# Side-chain replacements in a nanobody against a Pseudomonas thioredoxin family protein

The target is a thioredoxin family protein from Pseudomonas qingdaonensis.

Target sequence: VSAWQTVNTPAALDGLLAEARAAGQPLLLDWYADWCISCKVIKHDVLGDPAVQAQLQGYRLVRFDITESNAEQRALLDRYQLFGPPGFLVFAANGSEKTDSRVIGEVKAGEFAEHLARIRSEVGL

Starting nanobody, numbered sequentially along the chain: EVQLQESGGGLVQAGGSLRLSCAASGSISSINIAGWYRQAPGKQREVVAVIYDSGSTEYVDSVKGRFTISRDNAKNTVYLQMNSLKPEDTAVYYCNVVFGRLGAKNEWGKGTLVTVSS

Folding the sequences together gives this model.
């Protein structure tokens, strides 16, 4: 999934969210860290799966890299009420987060593809 | 619908201990990740302790060695054992529990007040 944009500051994330909203583009936010074993499994096995890749079409794909675990990054996790990676947050084309569609913890490719398919029209795809 | 019931707060002298409990009831997806936050007067809410479904735990530095988070999956209950309490631990403590993985839902407790007198 070569289209992922990786950022590691709240300001950079907020900028990408604003851009996606202005473009009417839904956004998928991946919470990632190098020390997160589940994140590496998801990146390789789930995000690389062809059925998942098909469902990712149309999304702005953003990865927030929290490897440093600094205070700024922790404050952002707290703002989103997240404990840490792994996790996916979904933002609809109008810029609002679809909070009932979060994916937290390890998931399998088939489950993730089905989840994305279920929410596709709701996010504006 | 899941509801969280917190208990165990109160007034305690510095050096004392309290045990907070957060019991989940209602329609049950399994507990995924759970934790405790606190909010002192005039301050932002901060995470205190987290327990993952693996059993791994994380703590804010100011409570390491003094607080212990645990859970009892059979009772759908999360605990925070708070030892060696200090006046700076005074806050409203909230549990937060993530249920499920796909369409995961965060649920918050209503908070329980902990007051530590010097």
């Amino acid at each position: 999934v070569s289209a992922w944009q990786t950022v590691n500051t709240p300001a950079a994330l907020d900028g990408l969210l604003a851009e996606a909203r202005a473009a009417g583009q839904p956004l998928l936010l991946d919470w990632y860290a190098d020390w997160c074993i589940s994140c590496k499994v998801i990146k390789h096995d789930v995000l690389g799966d062809p059925a998942v890749q098909a469902q990712l079409q149309g999304y702005r794909l953003v990865r927030f890299d929290i490897t440093e675990s600094n205070a700024e990054q922790r404050a952002l996790l707290d703002r989103y009420q997240l404990f840490g990676p792994p996790g996916f947050l979904v933002f609809a084309a109008n810029g609002s987060e679809k909070t009932d569609s979060r994916v937290i913890g390890e998931v399998k490719a088939g489950e993730f593809a089905e989840h994305l398919a279920r929410i596709r029209s709701e996010v504006g795809l | 619908e899941v509801q969280l019931q917190e208990s165990g707060g109160g007034l305690v002298q510095a050096g004392g201990s309290l045990r907070l409990s957060c019991a989940a009831s209602g329609s049950i997806s399994s507990i995924n990740i759970a934790g405790w936050y606190r909010q002192a007067p005039g301050k932002q809410r901060e995470v205190v302790a987290v327990i993952y479904d693996s059993g791994s735990t994380e703590y804010v530095d100011s409570v390491k060695g003094r607080f212990t988070i645990s859970r009892d999956n059979a009772k759908n209950t999360v605990y925070l054992q708070m030892n060696s309490l200090k006046p700076e631990d005074t806050a409203v403590y909230y549990c937060n529990v993530v249920f499920g993985r796909l369409g995961a839902k965060n649920e918050w407790g209503k908070g329980t007040l902990v007051t530590v007198s010097s």

All structures and binding outcomes are computed, not measured, and rest on assessments of predicted complexes.

## p.Glu58Asp and p.Arg101Glu

Following p.Glu58Asp and p.Arg101Glu, the binder is predicted to bind more weakly than the baseline, initially the starting nanobody. No reliable pose emerges. Binder Glu58 in CDR2 has no stable contact to lose, whereas CDR3 Arg101 hydrogen-bonds to the backbone of target Ile104 and Glu106 and forms a salt bridge with target Glu111. Charge reversal probably turns that attraction into repulsion, although it is not tested alone.

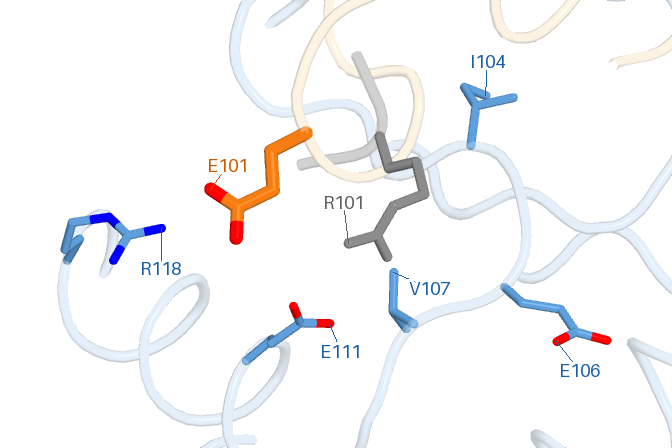
Binder p.Arg101Glu, overlaid on the baseline pose near target Ile104, Glu106 and Glu111, with the old side chain gray, the new one orange and the target blue. Each close-up shows one of several predicted models, with close polar atoms joined by dashes; the text follows the consensus of the predictions, so the two can differ.

## p.Tyr52Pro and p.Gly103Leu

Predicted affinity for the p.Tyr52Pro and p.Gly103Leu mutant falls sharply, and its placement is uncertain. In the baseline, CDR2 Tyr52 grazes target Phe83, Gly84 and Pro85, while CDR3 Gly103 pairs backbone to backbone with target Arg102. Proline could distort CDR2, and leucine could crowd the pairing.

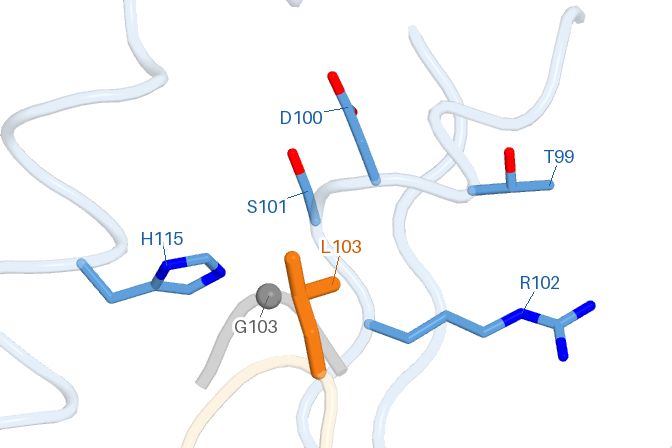
Binder p.Gly103Leu near target Asp100, Ser101 and Arg102.

## p.Asn32Tyr and p.Leu102Ile

Modelled binding with p.Asn32Tyr and p.Leu102Ile worsens greatly, leaving no dependable pose. Baseline Asn32 in CDR1 hydrogen-bonds to the backbone of target Ile104, and CDR3 Leu102 rests against target Val103, Val107, Glu111 and His115. Isoleucine preserves size and hydrophobicity, so exchanging a small amide for a bulky ring is the likelier cause.

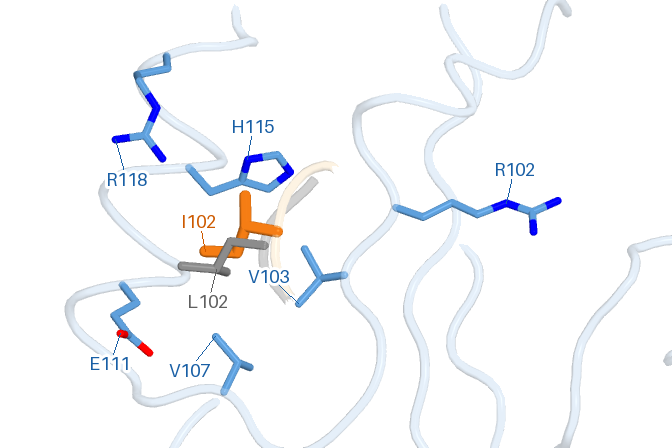
Binder p.Leu102Ile near target Val103, Val107, Glu111 and His115.

## p.Tyr52Leu

The binder bearing p.Tyr52Leu is predicted to underperform the baseline by a wide margin. It cannot be placed with confidence. Binder Tyr52 only brushes target Phe83, Gly84 and Pro85, and these light contacts do not explain so large a loss.

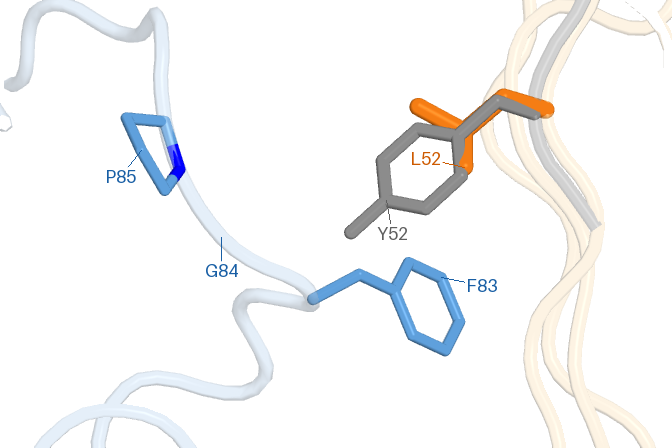
Binder p.Tyr52Leu, overlaid on the baseline pose near target Phe83, Gly84 and Pro85.

## p.Ile33Ala and p.Ala104Trp

The computed affinity conferred by p.Ile33Ala and p.Ala104Trp trails far behind the baseline, with no reliable pose. Baseline Ile33 in CDR1 contacts target Phe83, while CDR3 Ala104 pairs with the backbone of target Arg102 and touches target Ile104. Shortening the first may leave a hydrophobic gap, and enlarging the second may obstruct the pairing.

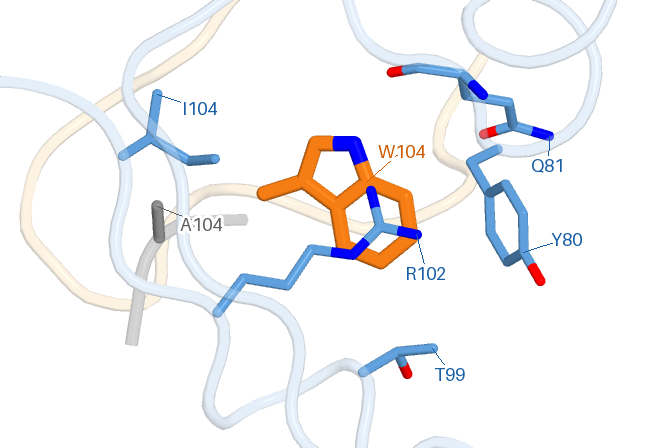
Binder p.Ala104Trp, overlaid on the baseline pose near target Arg102 and Ile104.

## p.Val98Gln

Following p.Val98Gln, the binder is expected to bind more weakly. Its position on the target is unresolved. CDR3 Val98 lies against target Phe83 and Ile104, and a polar amide probably gives up water there without finding a compensating partner. The starting nanobody remains the baseline.

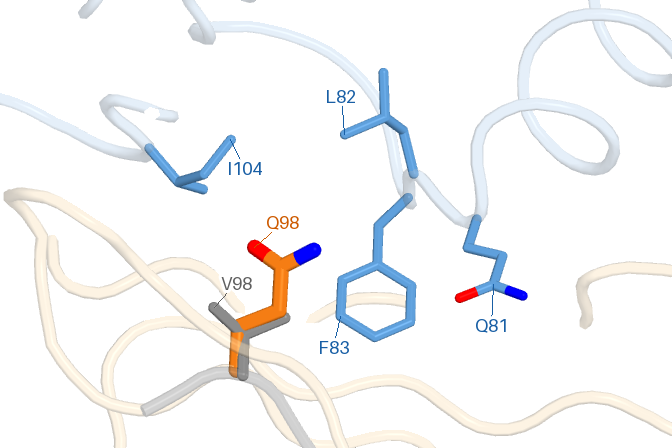
Binder p.Val98Gln near target Phe83 and Ile104.

## p.Ile33Met and p.Ser56Tyr

Predicted affinity for the p.Ile33Met and p.Ser56Tyr mutant goes up. Binder Met33 keeps the contact with target Phe83 and also reaches target Ile104, while binder Tyr52 settles against target Gly84. Neither serine nor tyrosine at CDR2 position 56 makes a stable contact. The longer, flexible methionine plausibly covers more hydrophobic surface, but the replacements cannot be credited separately. Both enter the baseline.

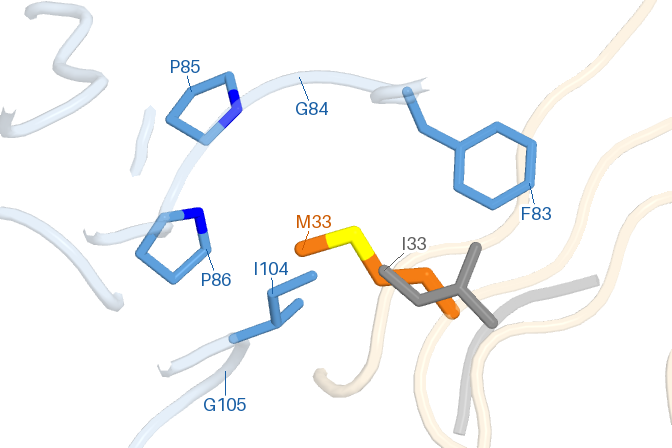
Binder p.Ile33Met near target Phe83 and Ile104.

## p.Lys105Asn

Predicted binding with p.Lys105Asn worsens markedly, and the pose becomes uncertain. CDR3 Lys105 has no persistent target partner, so the contacts offer no explanation. An indirect effect on loop shape or charge is possible.

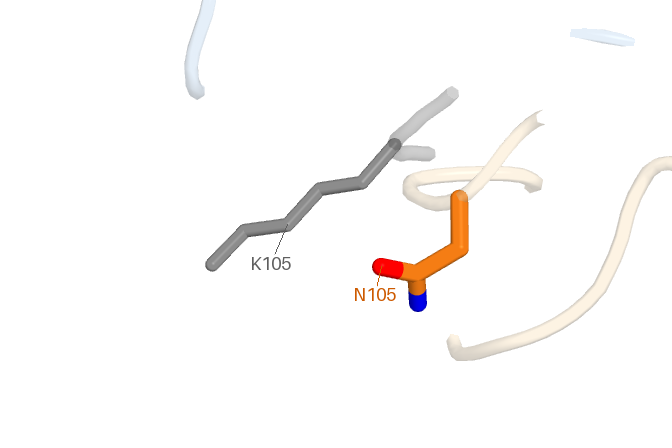
Binder p.Lys105Asn, with no target residue close enough to be drawn.

## p.Ala104Ser

The binder bearing p.Ala104Ser falls far short of the baseline in predicted binding. Binder Ser104 keeps neither alanine's backbone pairing with target Arg102 nor its contact with target Ile104. The pose shifts, and binder Asn32 and Arg101 lose their hydrogen bonds to target Ile104.

New contacts, including hydrogen bonds from binder Tyr37 to the target Phe83 backbone and from the binder Ser54 backbone to target Glu106, do not compensate. Even a small hydroxyl appears unsuited to this nonpolar spot.

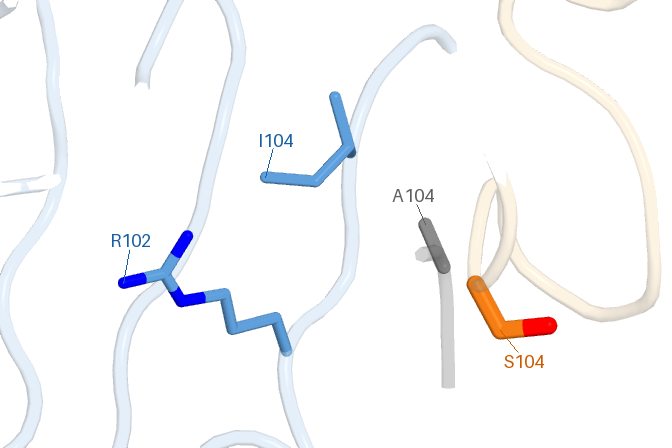
Binder p.Ala104Ser near target Arg102 and Ile104.

## p.Tyr52Phe and p.Leu102Ile

The modelled affinity conferred by p.Tyr52Phe and p.Leu102Ile roughly equals that of the baseline. Binder Phe52 only skims target Phe83, Gly84 and Pro85, where tyrosine rests against Gly84. Binder Ile102 keeps leucine's contacts with target Val103, Val107, Glu111 and His115. This tolerance further implicates p.Asn32Tyr in the earlier loss, though the background differs. Neither replacement is retained.

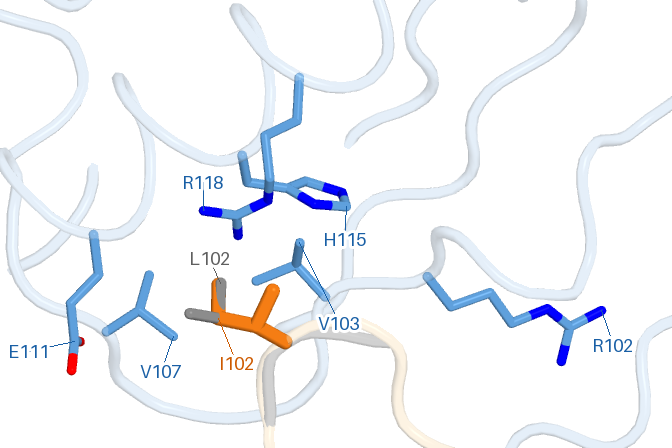
Binder p.Leu102Ile near target Val103, Val107, Glu111 and His115.

## p.Gly103Tyr

Following p.Gly103Tyr, the binder is predicted to bind much more weakly. No convincing pose remains. As with the earlier leucine, a large side chain replaces the glycine that pairs with the backbone of target Arg102. The pairing probably needs glycine's compactness or conformational freedom.

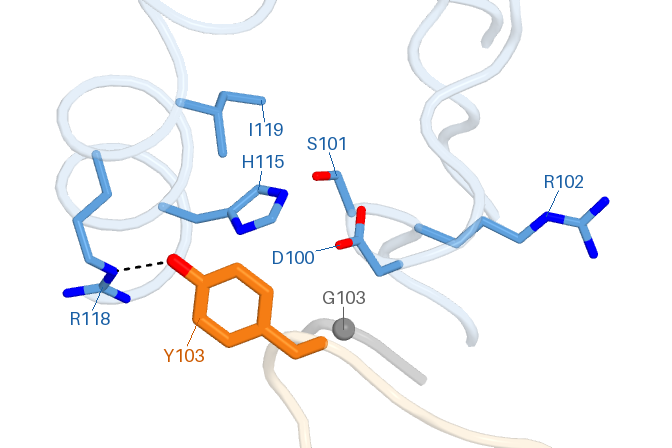
Binder p.Gly103Tyr near target Ser101, Arg102 and His115.

## p.Tyr52Leu with Met33 and Tyr56 present

Predicted affinity for the p.Tyr52Leu mutant goes up in this background. Where tyrosine rests on target Gly84, leucine engages target Trp35, Phe83, Gly84 and Pro85. Binder Asp53 gains a hydrogen bond to the target Glu106 backbone, while binder Arg101 and Leu102 lose contact with target Val107.

The same replacement causes a large predicted loss in the starting nanobody, so its fit apparently depends on binder Met33, Tyr56 or both. Leu52 joins the baseline.

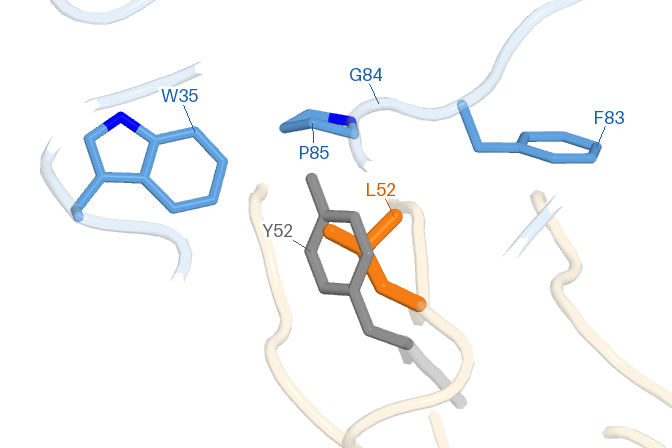
Binder p.Tyr52Leu near target Trp35, Phe83, Gly84 and Pro85.

## p.Val98Met and p.Asn106Asp

Computed binding with p.Val98Met and p.Asn106Asp worsens severely, without a trustworthy pose. Baseline Val98 contacts target Phe83 and Ile104, and CDR3 Asn106 hydrogen-bonds to the target Gln81 backbone. Methionine may be too long for the site, and aspartate lacks asparagine's side-chain hydrogen-bond donor. Either could account for the loss.

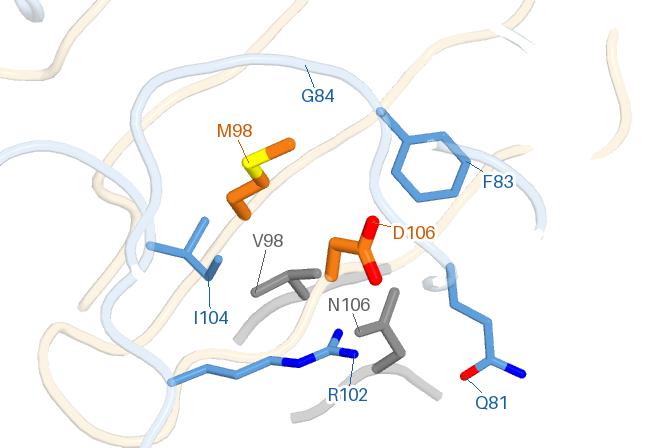
Binder p.Val98Met and p.Asn106Asp near target Gln81, Phe83 and Ile104.

## p.Gly55Asp and p.Val98Ile

The binder bearing p.Gly55Asp and p.Val98Ile is predicted to outperform the baseline. Binder Ile98 keeps valine's contacts with target Phe83 and Ile104, and its extra carbon may fill the site more fully. CDR2 position 55 has no stable partner before or after, but nearby binder Glu58 gains a hydrogen bond to target Ser69. The contributions are not separable, and both replacements carry forward.

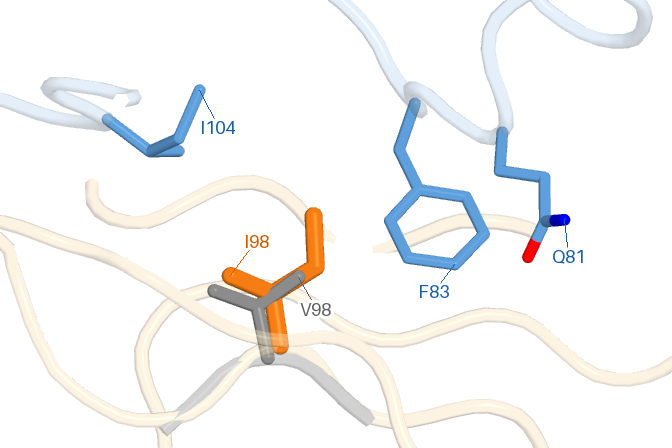
Binder p.Val98Ile near target Phe83 and Ile104.

## p.Leu102Ile

The predicted affinity conferred by p.Leu102Ile alone is about that of the baseline. Binder Ile102 keeps the contacts with target Val103 and His115 and trades target Glu111 for Val107. This patch appears to accept either branched hydrophobic residue, and leucine stays.

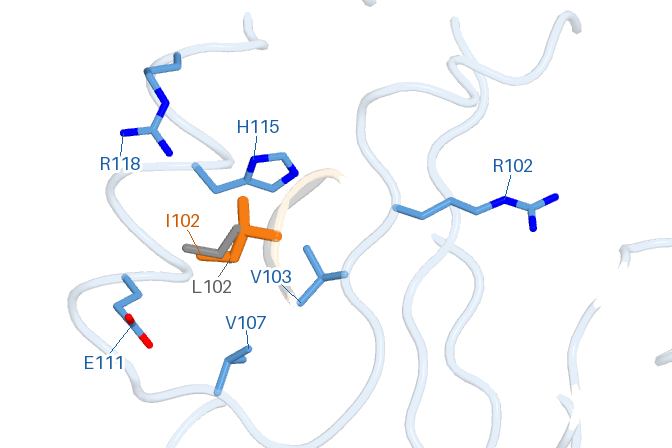
Binder p.Leu102Ile near target Val103, Val107, Glu111 and His115.

## p.Gly35Glu

Following p.Gly35Glu, modelled binding is far weaker. The binder has no well-defined pose. CDR1 Gly35 sits at the edge of contact with target Phe83, so glutamate probably introduces bulk and charge into space that the aromatic ring needs.

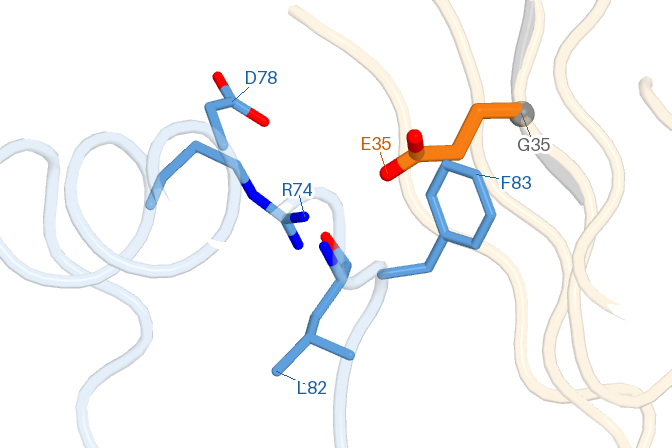
Binder p.Gly35Glu, overlaid on the baseline pose near target Asp78, Leu82 and Phe83.

## p.Ile98Gln and p.Ala104Ser

Predicted affinity for the p.Ile98Gln and p.Ala104Ser mutant drops steeply. Binder Gln98 keeps target Ile104 but loses Phe83, and binder Ser104 leaves target Arg102 and Ile104 for Asp100. As the pose shifts, binder Asn32 releases target Ile104 and binder Leu52 moves from target Trp35 to Pro86.

New hydrogen bonds from binder Tyr37 to the backbone of target Leu82 and Phe83 do not offset this. Glutamine and serine each lower predicted binding when introduced alone, consistent with both sites favoring nonpolar side chains.

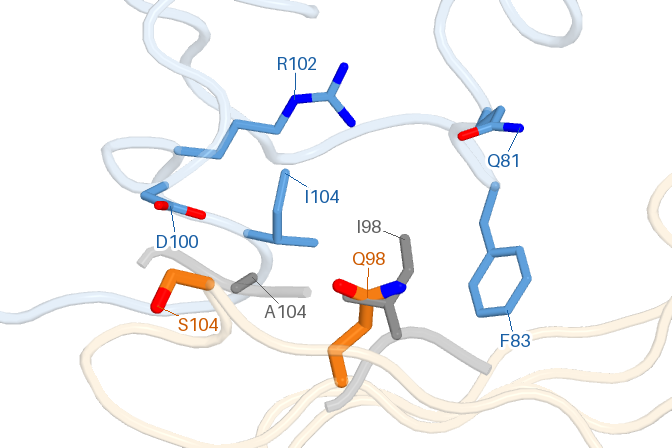
Binder p.Ile98Gln and p.Ala104Ser near target Phe83, Asp100, Arg102 and Ile104.

## Final design

The best design carries p.Ile33Met, p.Tyr52Leu, p.Gly55Asp, p.Ser56Tyr and p.Val98Ile. It is predicted to bind far better than the starting nanobody, with a confidently modelled interface.

Final sequence: EVQLQESGGGLVQAGGSLRLSCAASGSISSINMAGWYRQAPGKQREVVAVILDSDYTEYVDSVKGRFTISRDNAKNTVYLQMNSLKPEDTAVYYCNVIFGRLGAKNEWGKGTLVTVSS

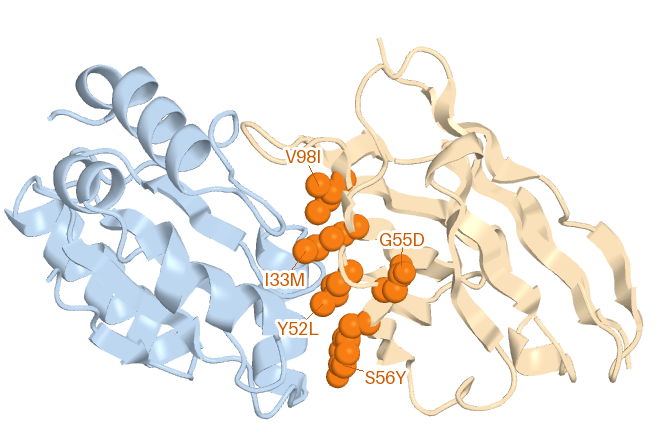
The final complex, with the target pale blue, the binder pale orange and side chains that differ from the start as orange spheres.

## What the target favors

The predictions favor hydrophobic coverage of target Phe83 and Ile104. Binder Met33 and Ile98 contact both, while binder Tyr37, Val50 and Asn96 also surround Phe83, and Gly35 seems to leave it room. With Met33 and Tyr56 present, leucine at binder position 52 extends this coverage to target Trp35, Gly84 and Pro85. Tyr56 also touches target Trp35 in the final complex.

They also favor preserving hydrogen bonds to the target's loop backbone. Binder Gly103 and Ala104 pair with target Arg102, binder Asn32 and Arg101 bond to target Ile104, binder Asp53 and Arg101 to target Glu106, and binder Asn106 to target Gln81. Binder position 102 accepts leucine or isoleucine against target Val103 and His115, and binder Glu58 meets target Ser69 and Arg74.

On the binder, the predictions disfavor glutamate at 35, glutamine at 98, bulk at 103, serine at 104 and asparagine at 105, the last for no evident reason. Pro52, Tyr32, Ala33, Trp104, Met98, Glu101 and Asp106 are also suspect, though each is tested only alongside another replacement.